# Designing a minibinder for a Haloferula GNAT superfamily N-acetyltransferase

Target: MAEVQVREANAGDAEVLVSLLGQMGYPNASAQVAQRLDQYASTGGRVWVACAGGEVIGFLSFHTQACFHATETLGRITAMCVDGSRRRSGAGRELIRMMEKYAREVGCLRVEVTSGEHRSHEAHRFYEGNGYVRKSVRFVKSLE

Starting binder: NAAEEAMAGFDEEQRAAFRRLAEFYEQGGEKEIREWLRKTGDPEVKEVMEAALRYGDREKARRQ

Here is the predicted structure of the unmutated complex.
């Protein structure tokens, strides 16, 4: 049984990240993902990958956001995916654990998740199992 | 139109995902979508991928 290890993503992970993003319904090209990793890091974002037996099987993207209304840094999970064949590996929990460690180190008092609603049942149970609480209603308007 | 029929019953996020996937199919990404469909663990994403593939297959056949 291979243990899950979490590390920061790098450009060499671009191809496997394309597969994971595709599994979420987000088509990307490998070069776009590699460039986005650099851009994300340059603005205070972090992307981690979960590995089992040297194979990347999941990722989590995280970003900080300053608040205008208070001296406070907000942490946001902007995307997360574990390969569908590896869901019971503990990879998601290990990704959350690493991200929360980083979030505390950079001064976040809380973390919010921004995953799409089309994953609501599984995502809700996962996040609730990791101590996340449903707190708000999201309003959306198309600006076409 | 055919795209609106394919998205019947989808919420706005599912519709956005459908449009991304249908466009990607048209750009030549059918093989990748089928691979992602096999791997994804999310039933709602799976449903959208299936719809996008059916729509893409129909559009491709119509042009032949």
């Amino acid at each position: 049984m291979a243990e899950v290890q979490v590390r920061e993503a790098n450009a060499g992970d671009a191809e496997v990240l394309v597969s994971l993003l595709g599994q979420m319904g987000y088509p990307n090209a490998s070069a776009q993902v590699a460039q986005r990793l650099d851009q994300y890091a340059s603005t205070g974002g972090r992307v981690w990958v979960a590995c089992a037996g040297g194979e990347v099987i999941g990722f989590l993207s995280f970003h900080t956001q300053a608040c205008f209304h208070a001296t406070e840094t907000l942490g946001r999970i902007t995307a997360m995916c574990v390969d569908g064949s590896r869901r019971r590996s503990g990879a998601g929990r290990e990704l959350i654990r690493m991200m929360e460690k980083y979030a505390r180190e950079v001064g976040c008092l809380r973390v919010e998740v921004t995953s799409g609603e089309h994953r609501s049942h599984e995502a809700h149970r996962f996040y609730e199992g990791n101590g996340y609480v449903r707190k708000s209603v999201r309003f959306v308007k198309s600006l076409e | 139109n055919a795209a609106e029929e394919a998205m019947a019953g989808f919420d706005e996020e599912q519709r956005a995902a459908f449009r991304r996937l249908a466009e990607f199919y048209e750009q030549g990404g059918e093989k990748e979508i089928r691979e992602w469909l096999r791997k994804t663990g999310d039933p709602e994403v799976k449903e959208v991928m299936e719809a996008a593939l059916r729509y893409g297959d129909r559009e491709k056949a119509r042009r032949q």

Every structure and binding effect described here is a computed prediction, not a measurement.

## 1. T40A+E44H

The binder's loop residue Thr40 packs against target Gln23 and hydrogen-bonds to its backbone, while Glu44, in helix 4, rests on target His118. Does T40A+E44H do anything to binding at all?

Yes, it is predicted to strengthen it, and this design becomes the reference. Ala40 keeps only the packing, His44 grazes target His118 and Arg119, and binder Gly41 loses its hydrogen bond to target Arg87. These contacts do not explain the gain.

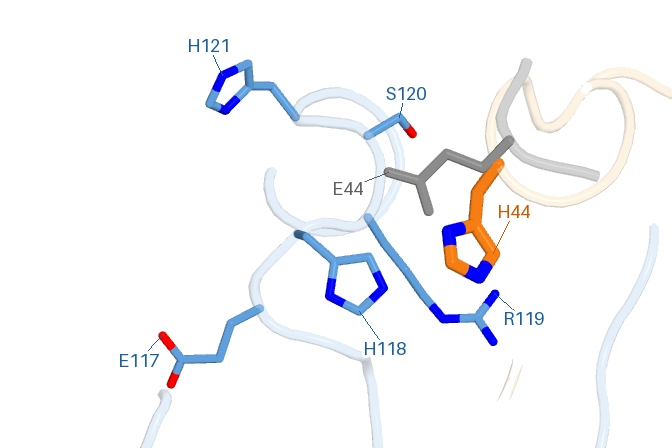
E44H near target His118, Arg119 and Ser120, with the old side chain gray, the new one orange and target residues blue. Each close-up shows one of several predicted models, with close polar atoms joined by dashes; the discussion ignores those that don't recur across predictions.

## 2. F24N+A40N

Binder Phe24, in helix 2, lies against target Pro27, and Ala40 against target Gln23. Would ordering F24N+A40N give us a better binder?

No, a far worse one is predicted, with no reliable placement on the target. Aromatic rings stack well on proline, so losing the phenylalanine may matter, though Asn40 could also contribute.

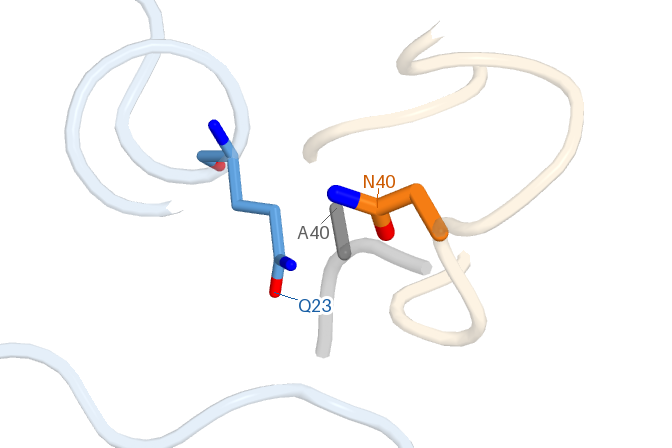
A40N beside target Gln23.

## 3. R20Q+V45T

Binder Arg20, in helix 2, hydrogen-bonds to the backbone of target Gly25 and leans on Tyr26; binder Val45, in helix 4, touches target Met24. Is a colleague right to think R20Q+V45T binds more poorly?

Yes, according to the prediction. Gln20 trades arginine's contacts for target Pro27, while Thr45 still meets Met24. Binder Lys39 gains a salt bridge to target Asp83 but loses its backbone bond to Gly84, and nearby packing thins. Glutamine may be too short, or threonine too polar.

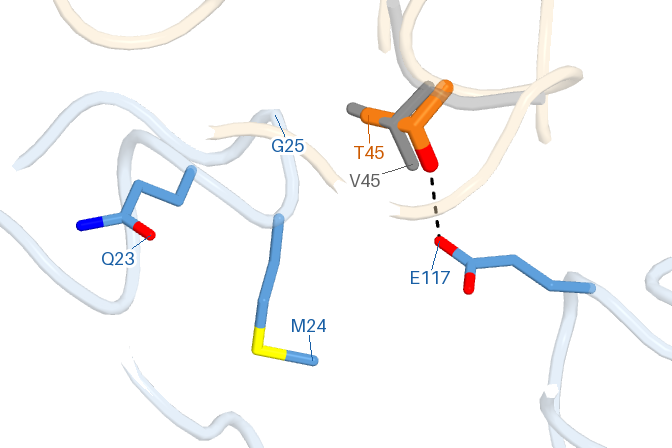
V45T near target Gln23, Met24 and Gly25.

## 4. D11L+R20K

The binder's loop residue Asp11 only brushes target His118, while Arg20 holds target Gly25 and Tyr26. How does D11L+R20K bind compared with the reference?

Much more weakly, the prediction says. Leu11 remains peripheral, and Lys20 shifts to target Pro27, although binder Asp42 gains a hydrogen bond to the backbone of target Ser120. Positive charge alone seems not to replace arginine's flat, hydrogen-bonding tip.

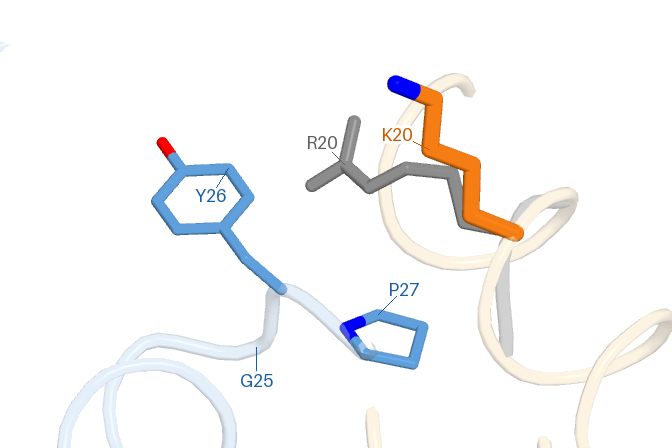
R20K with target Gly25, Tyr26 and Pro27.

## 5. R20T+H44Y

Binder Arg20 engages target Gly25 and Tyr26, and His44 skims target His118 and Arg119. Could R20T+H44Y cost the binder some grip?

Yes, the predicted grip loosens greatly. Tyr44 packs against both its neighbours on the target, but Thr20 reaches only Pro27. The missing backbone hydrogen bond is again a plausible cause.

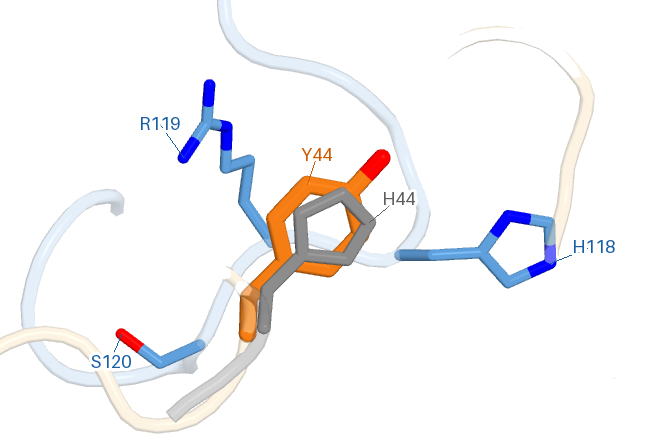
H44Y beside target His118, Arg119 and Ser120.

## 6. D11N+M49R

Binder Asp11 is at the fringe near target His118, and Met49, in helix 4, packs against target Gln23. Does D11N+M49R change binding?

Yes, it weakens predicted binding severely, leaving the complex uncertain. Asparagine is the milder substitution, so suspicion falls on putting a charge where methionine packed.

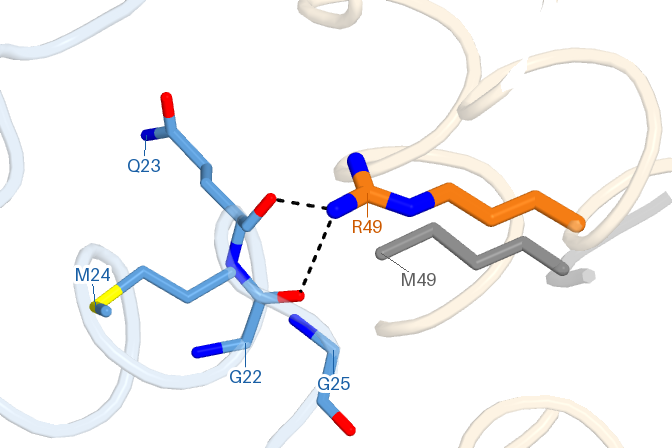
M49R near target Gly22, Gln23, Met24 and Gly25.

## 7. E13Q+R20K

In the reference, Glu13 of binder helix 2 forms a salt bridge with target Arg119, and Arg20 bonds to target Gly25. Would E13Q+R20K be an improvement?

No, it is predicted to bind worse. Neutral Gln13 hardly meets Arg119, Lys20 again settles on target Pro27, and binder Ala40 leaves target Gln23. Either lost polar interaction could be responsible.

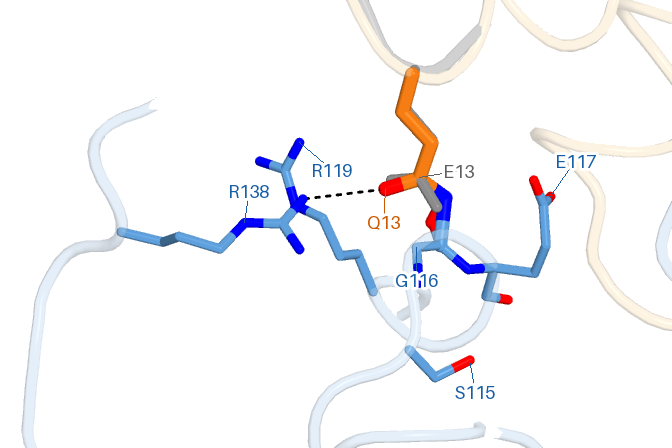
E13Q near target Glu117, Arg119 and Arg138.

## 8. W36F+H44R

Trp36, in binder helix 3, covers target Gly22, Gln23 and Pro27; binder His44 lightly touches target His118 and Arg119. Is it true that W36F+H44R binds more poorly?

Yes, the prediction agrees. Arg44 hydrogen-bonds to the His118 backbone and packs along target His118 to Ser120, but Phe36 loses Gln23, and binder Leu21 leaves target Gly25. The smaller ring probably covers this surface less well.

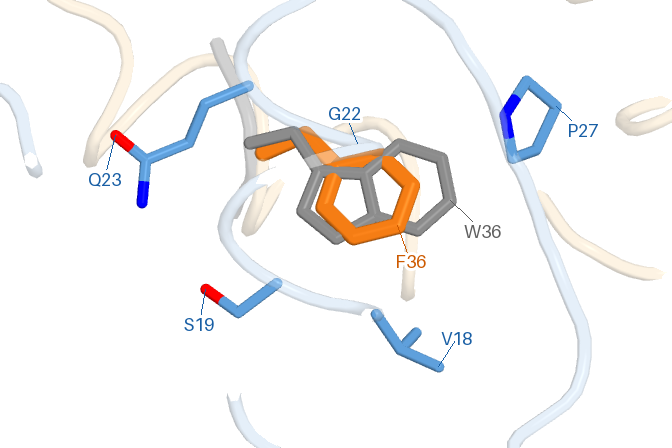
W36F among target Val18, Ser19, Gly22, Gln23 and Pro27.

## 9. E13L+F24L

Binder Glu13 pairs with target Arg119, and Phe24 sits on target Pro27. How does E13L+F24L compare with the reference?

Its predicted binding is far weaker, and no trustworthy arrangement emerges. Leucine cannot form the salt bridge or offer proline a flat face, so hydrophobicity alone may be insufficient at position 24.

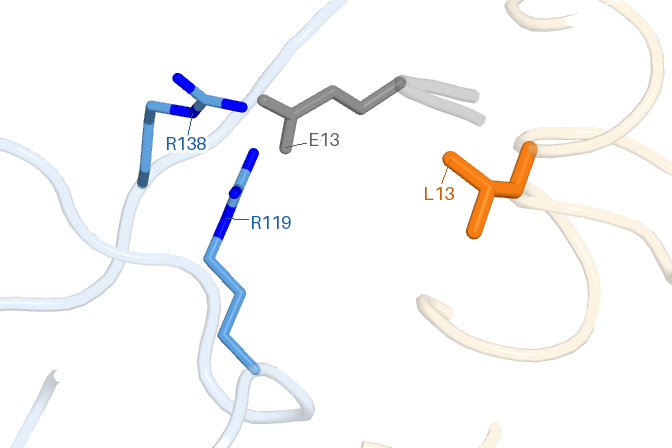
E13L near target Arg119 and Arg138, with the variant overlaid on the earlier design's pose.

## 10. G41W+M49S

The binder's loop residue Gly41 grazes target Gly84 and Arg87, while Met49 rests on target Gln23. Could G41W+M49S loosen the hold?

Yes, sharply, in the prediction. Trp41 packs against Gly84 and Arg87, but Ser49 makes no lasting contact. The loop may need glycine's flexibility, or helix 4 may need methionine's bulk.

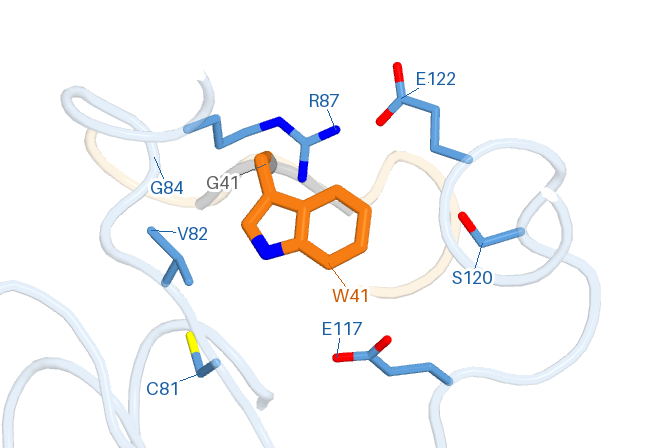
G41W near target Gly84 and Arg87.

## 11. W36S+K39T

Binder Trp36 spans target Gly22, Gln23 and Pro27. The binder's loop residue Lys39 also touches Gln23 and shares a backbone hydrogen bond with target Gly84. Does W36S+K39T make any difference?

Yes, predicted binding falls steeply, and the binder's position becomes unclear. Serine removes almost all of tryptophan's packing surface, a likely cause, and branched threonine could also strain the loop.

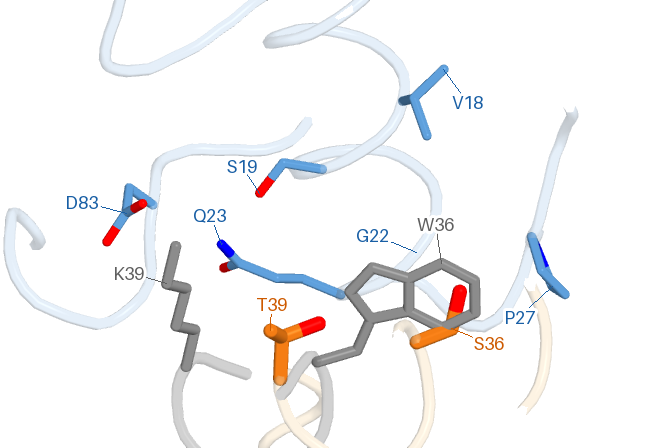
W36S+K39T near target Gly22, Gln23, Pro27 and Asp83.

## 12. W36R+D42W

Binder Trp36 lies across target Gly22, Gln23 and Pro27, and Asp42, in the following loop, forms a salt bridge with target Arg119. Would ordering W36R+D42W get us a better binder?

No, the prediction is much worse and offers no dependable complex. Arginine probably suits this uncharged patch poorly, while Trp42 cannot supply the ion pair.

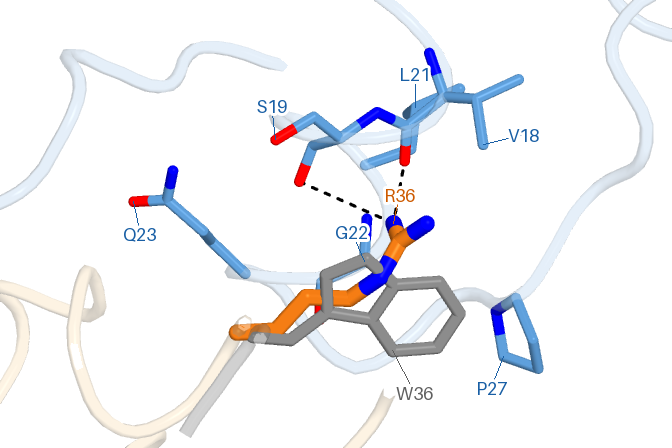
W36R among target Val18, Ser19, Gly22, Gln23 and Pro27.

## 13. A40Y+M49N

Binder Ala40 and Met49 both touch target Gln23. Would a colleague be right to expect poorer binding from A40Y+M49N?

Yes, far poorer by prediction, with the docking unresolved. Tyrosine may crowd a spot that accommodates alanine, and asparagine lacks methionine's long nonpolar chain.

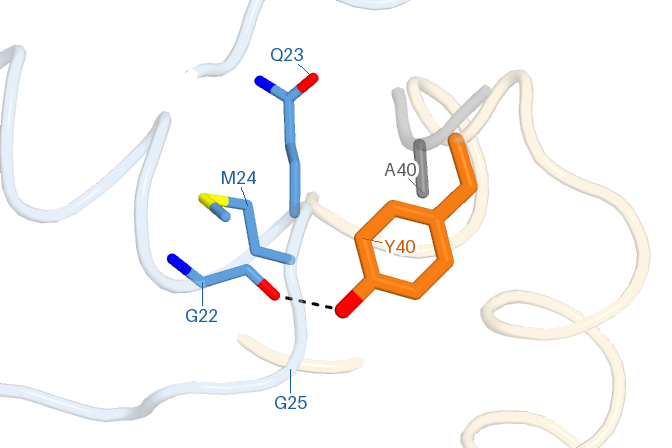
A40Y near target Gly22, Gln23, Met24 and Gly25.

## 14. E13W+L21F

Binder Glu13 pairs with target Arg119, while Leu21, also in helix 2, packs against target Gly25 and Pro27. How does E13W+L21F bind relative to the reference?

More tightly, by prediction, and it becomes the new reference. Trp13 gives up the salt bridge to pack against target Gly25, Tyr26 and His118, hydrogen-bonding to Tyr26. Phe21 keeps leucine's partners. Binder Arg20 adds target Pro27 and binder Trp36 adds target Val18 and Ser19, while Met49 eases off Gln23. Broad rings seem to suit this exposed loop, though neither mutation can be credited alone.

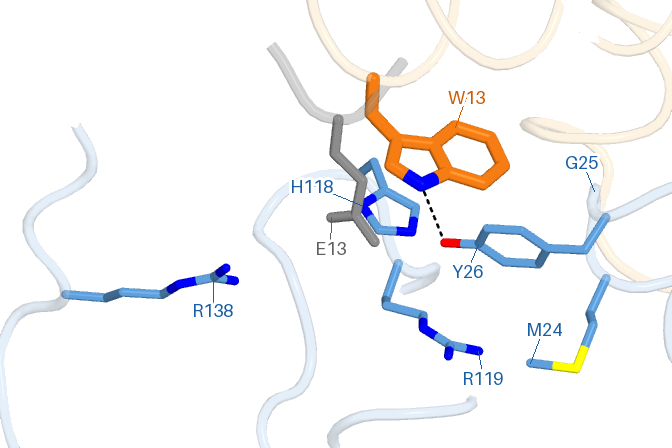
E13W near target Gly25, Tyr26, His118 and Arg119.

## 15. F21M+M49A

Binder Phe21 covers target Gly25 and Pro27, and Met49 now just brushes target Gly22 and Gln23. Could F21M+M49A cost some grip?

Yes, a great deal is predicted to go. Met21 misses Pro27, and Ala49 has no stable contact. Binder Trp13 also loses target Gly25, and Trp36 loses target Val18 and Ser19, suggesting that the replaced side chains help position their neighbours.

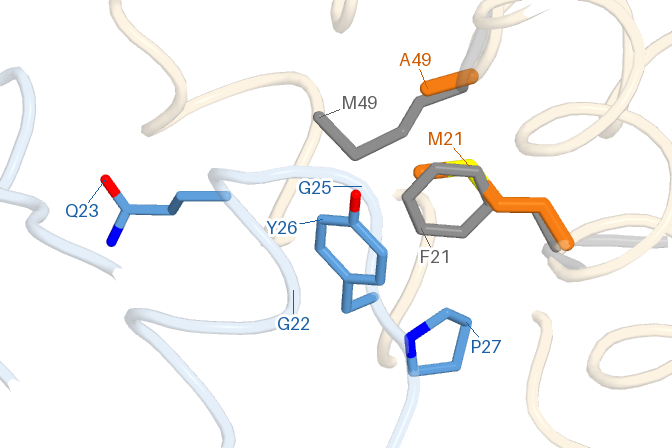
F21M+M49A near target Gly22, Gln23, Gly25 and Pro27.

## 16. D11E+K39R

Binder Asp11 scarcely reaches target His118, while Lys39 contacts target Gln23 and the Gly84 backbone. Does D11E+K39R affect binding at all?

Yes, it weakens the predicted binding. Arg39 keeps lysine's contacts and adds a salt bridge to target Asp83, but Glu11 makes no persistent contact, and binder Trp13 loses target Gly25 and Tyr26. That loss may outweigh the new ion pair.

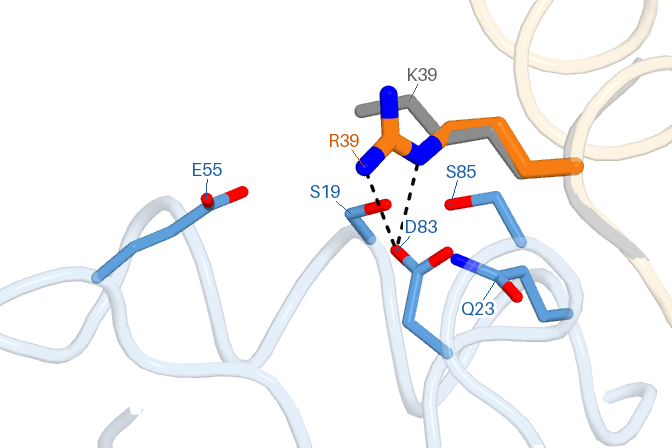
K39R near target Gln23, Asp83 and Ser85.

## 17. K39A+V45A

Binder Lys39 meets target Gln23 and Gly84, and Val45 packs against target Met24. Would K39A+V45A give us a better binder?

No, a worse one is predicted. Ala39 retains the packing and backbone bond, and binder Met49 regains target Gln23, but Ala45 only skims target Gln23 to Gly25. Reduced hydrophobic contact with Met24 is the likelier explanation.

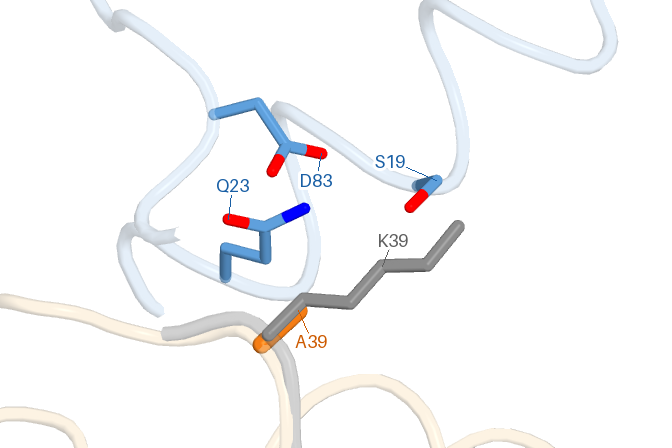
K39A near target Ser19, Gln23 and Asp83.

## What this target wants

The best predicted binder is design 14, which carries E13W+L21F+T40A+E44H: NAAEEAMAGFDEWQRAAFRRFAEFYEQGGEKEIREWLRKAGDPHVKEVMEAALRYGDREKARRQ

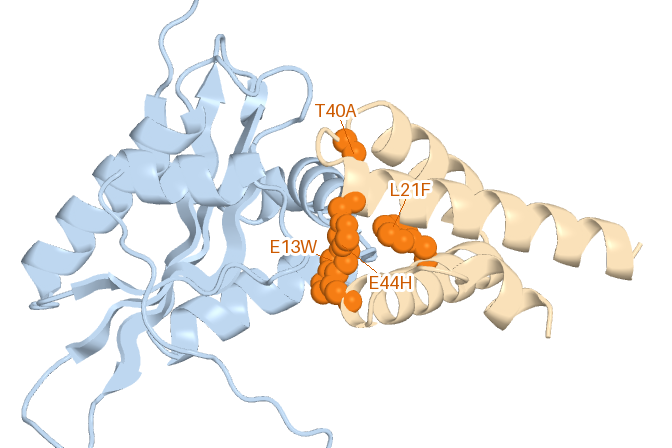
The final complex, with the target pale blue, the binder pale orange and side chains changed from the start as orange spheres.

The predictions favor aromatic coverage of the target's helix end and adjoining loop. Binder Trp36 spans target Val18, Ser19, Gly22, Gln23 and Pro27; Phe21 and Phe24 share target Pro27; and Trp13 links target Tyr26 and His118. They also favor arginine at binder position 20, whose replacements all lose the hydrogen bond to target Gly25.

Around this core, they favor a small residue at binder position 40, nonpolar Val45 against target Met24, and keeping Met49 despite its light contact. The binder's backbone at position 39 bonds to target Gly84, and His44 bonds to the backbone of target His118 in the final model.

Because mutations came in pairs, these preferences are inferences. The predictions argue against shrinking the aromatics, replacing Arg20 or Met49, and adding peripheral salt bridges or bulk at the expense of the contacts from target Gly22 to Pro27.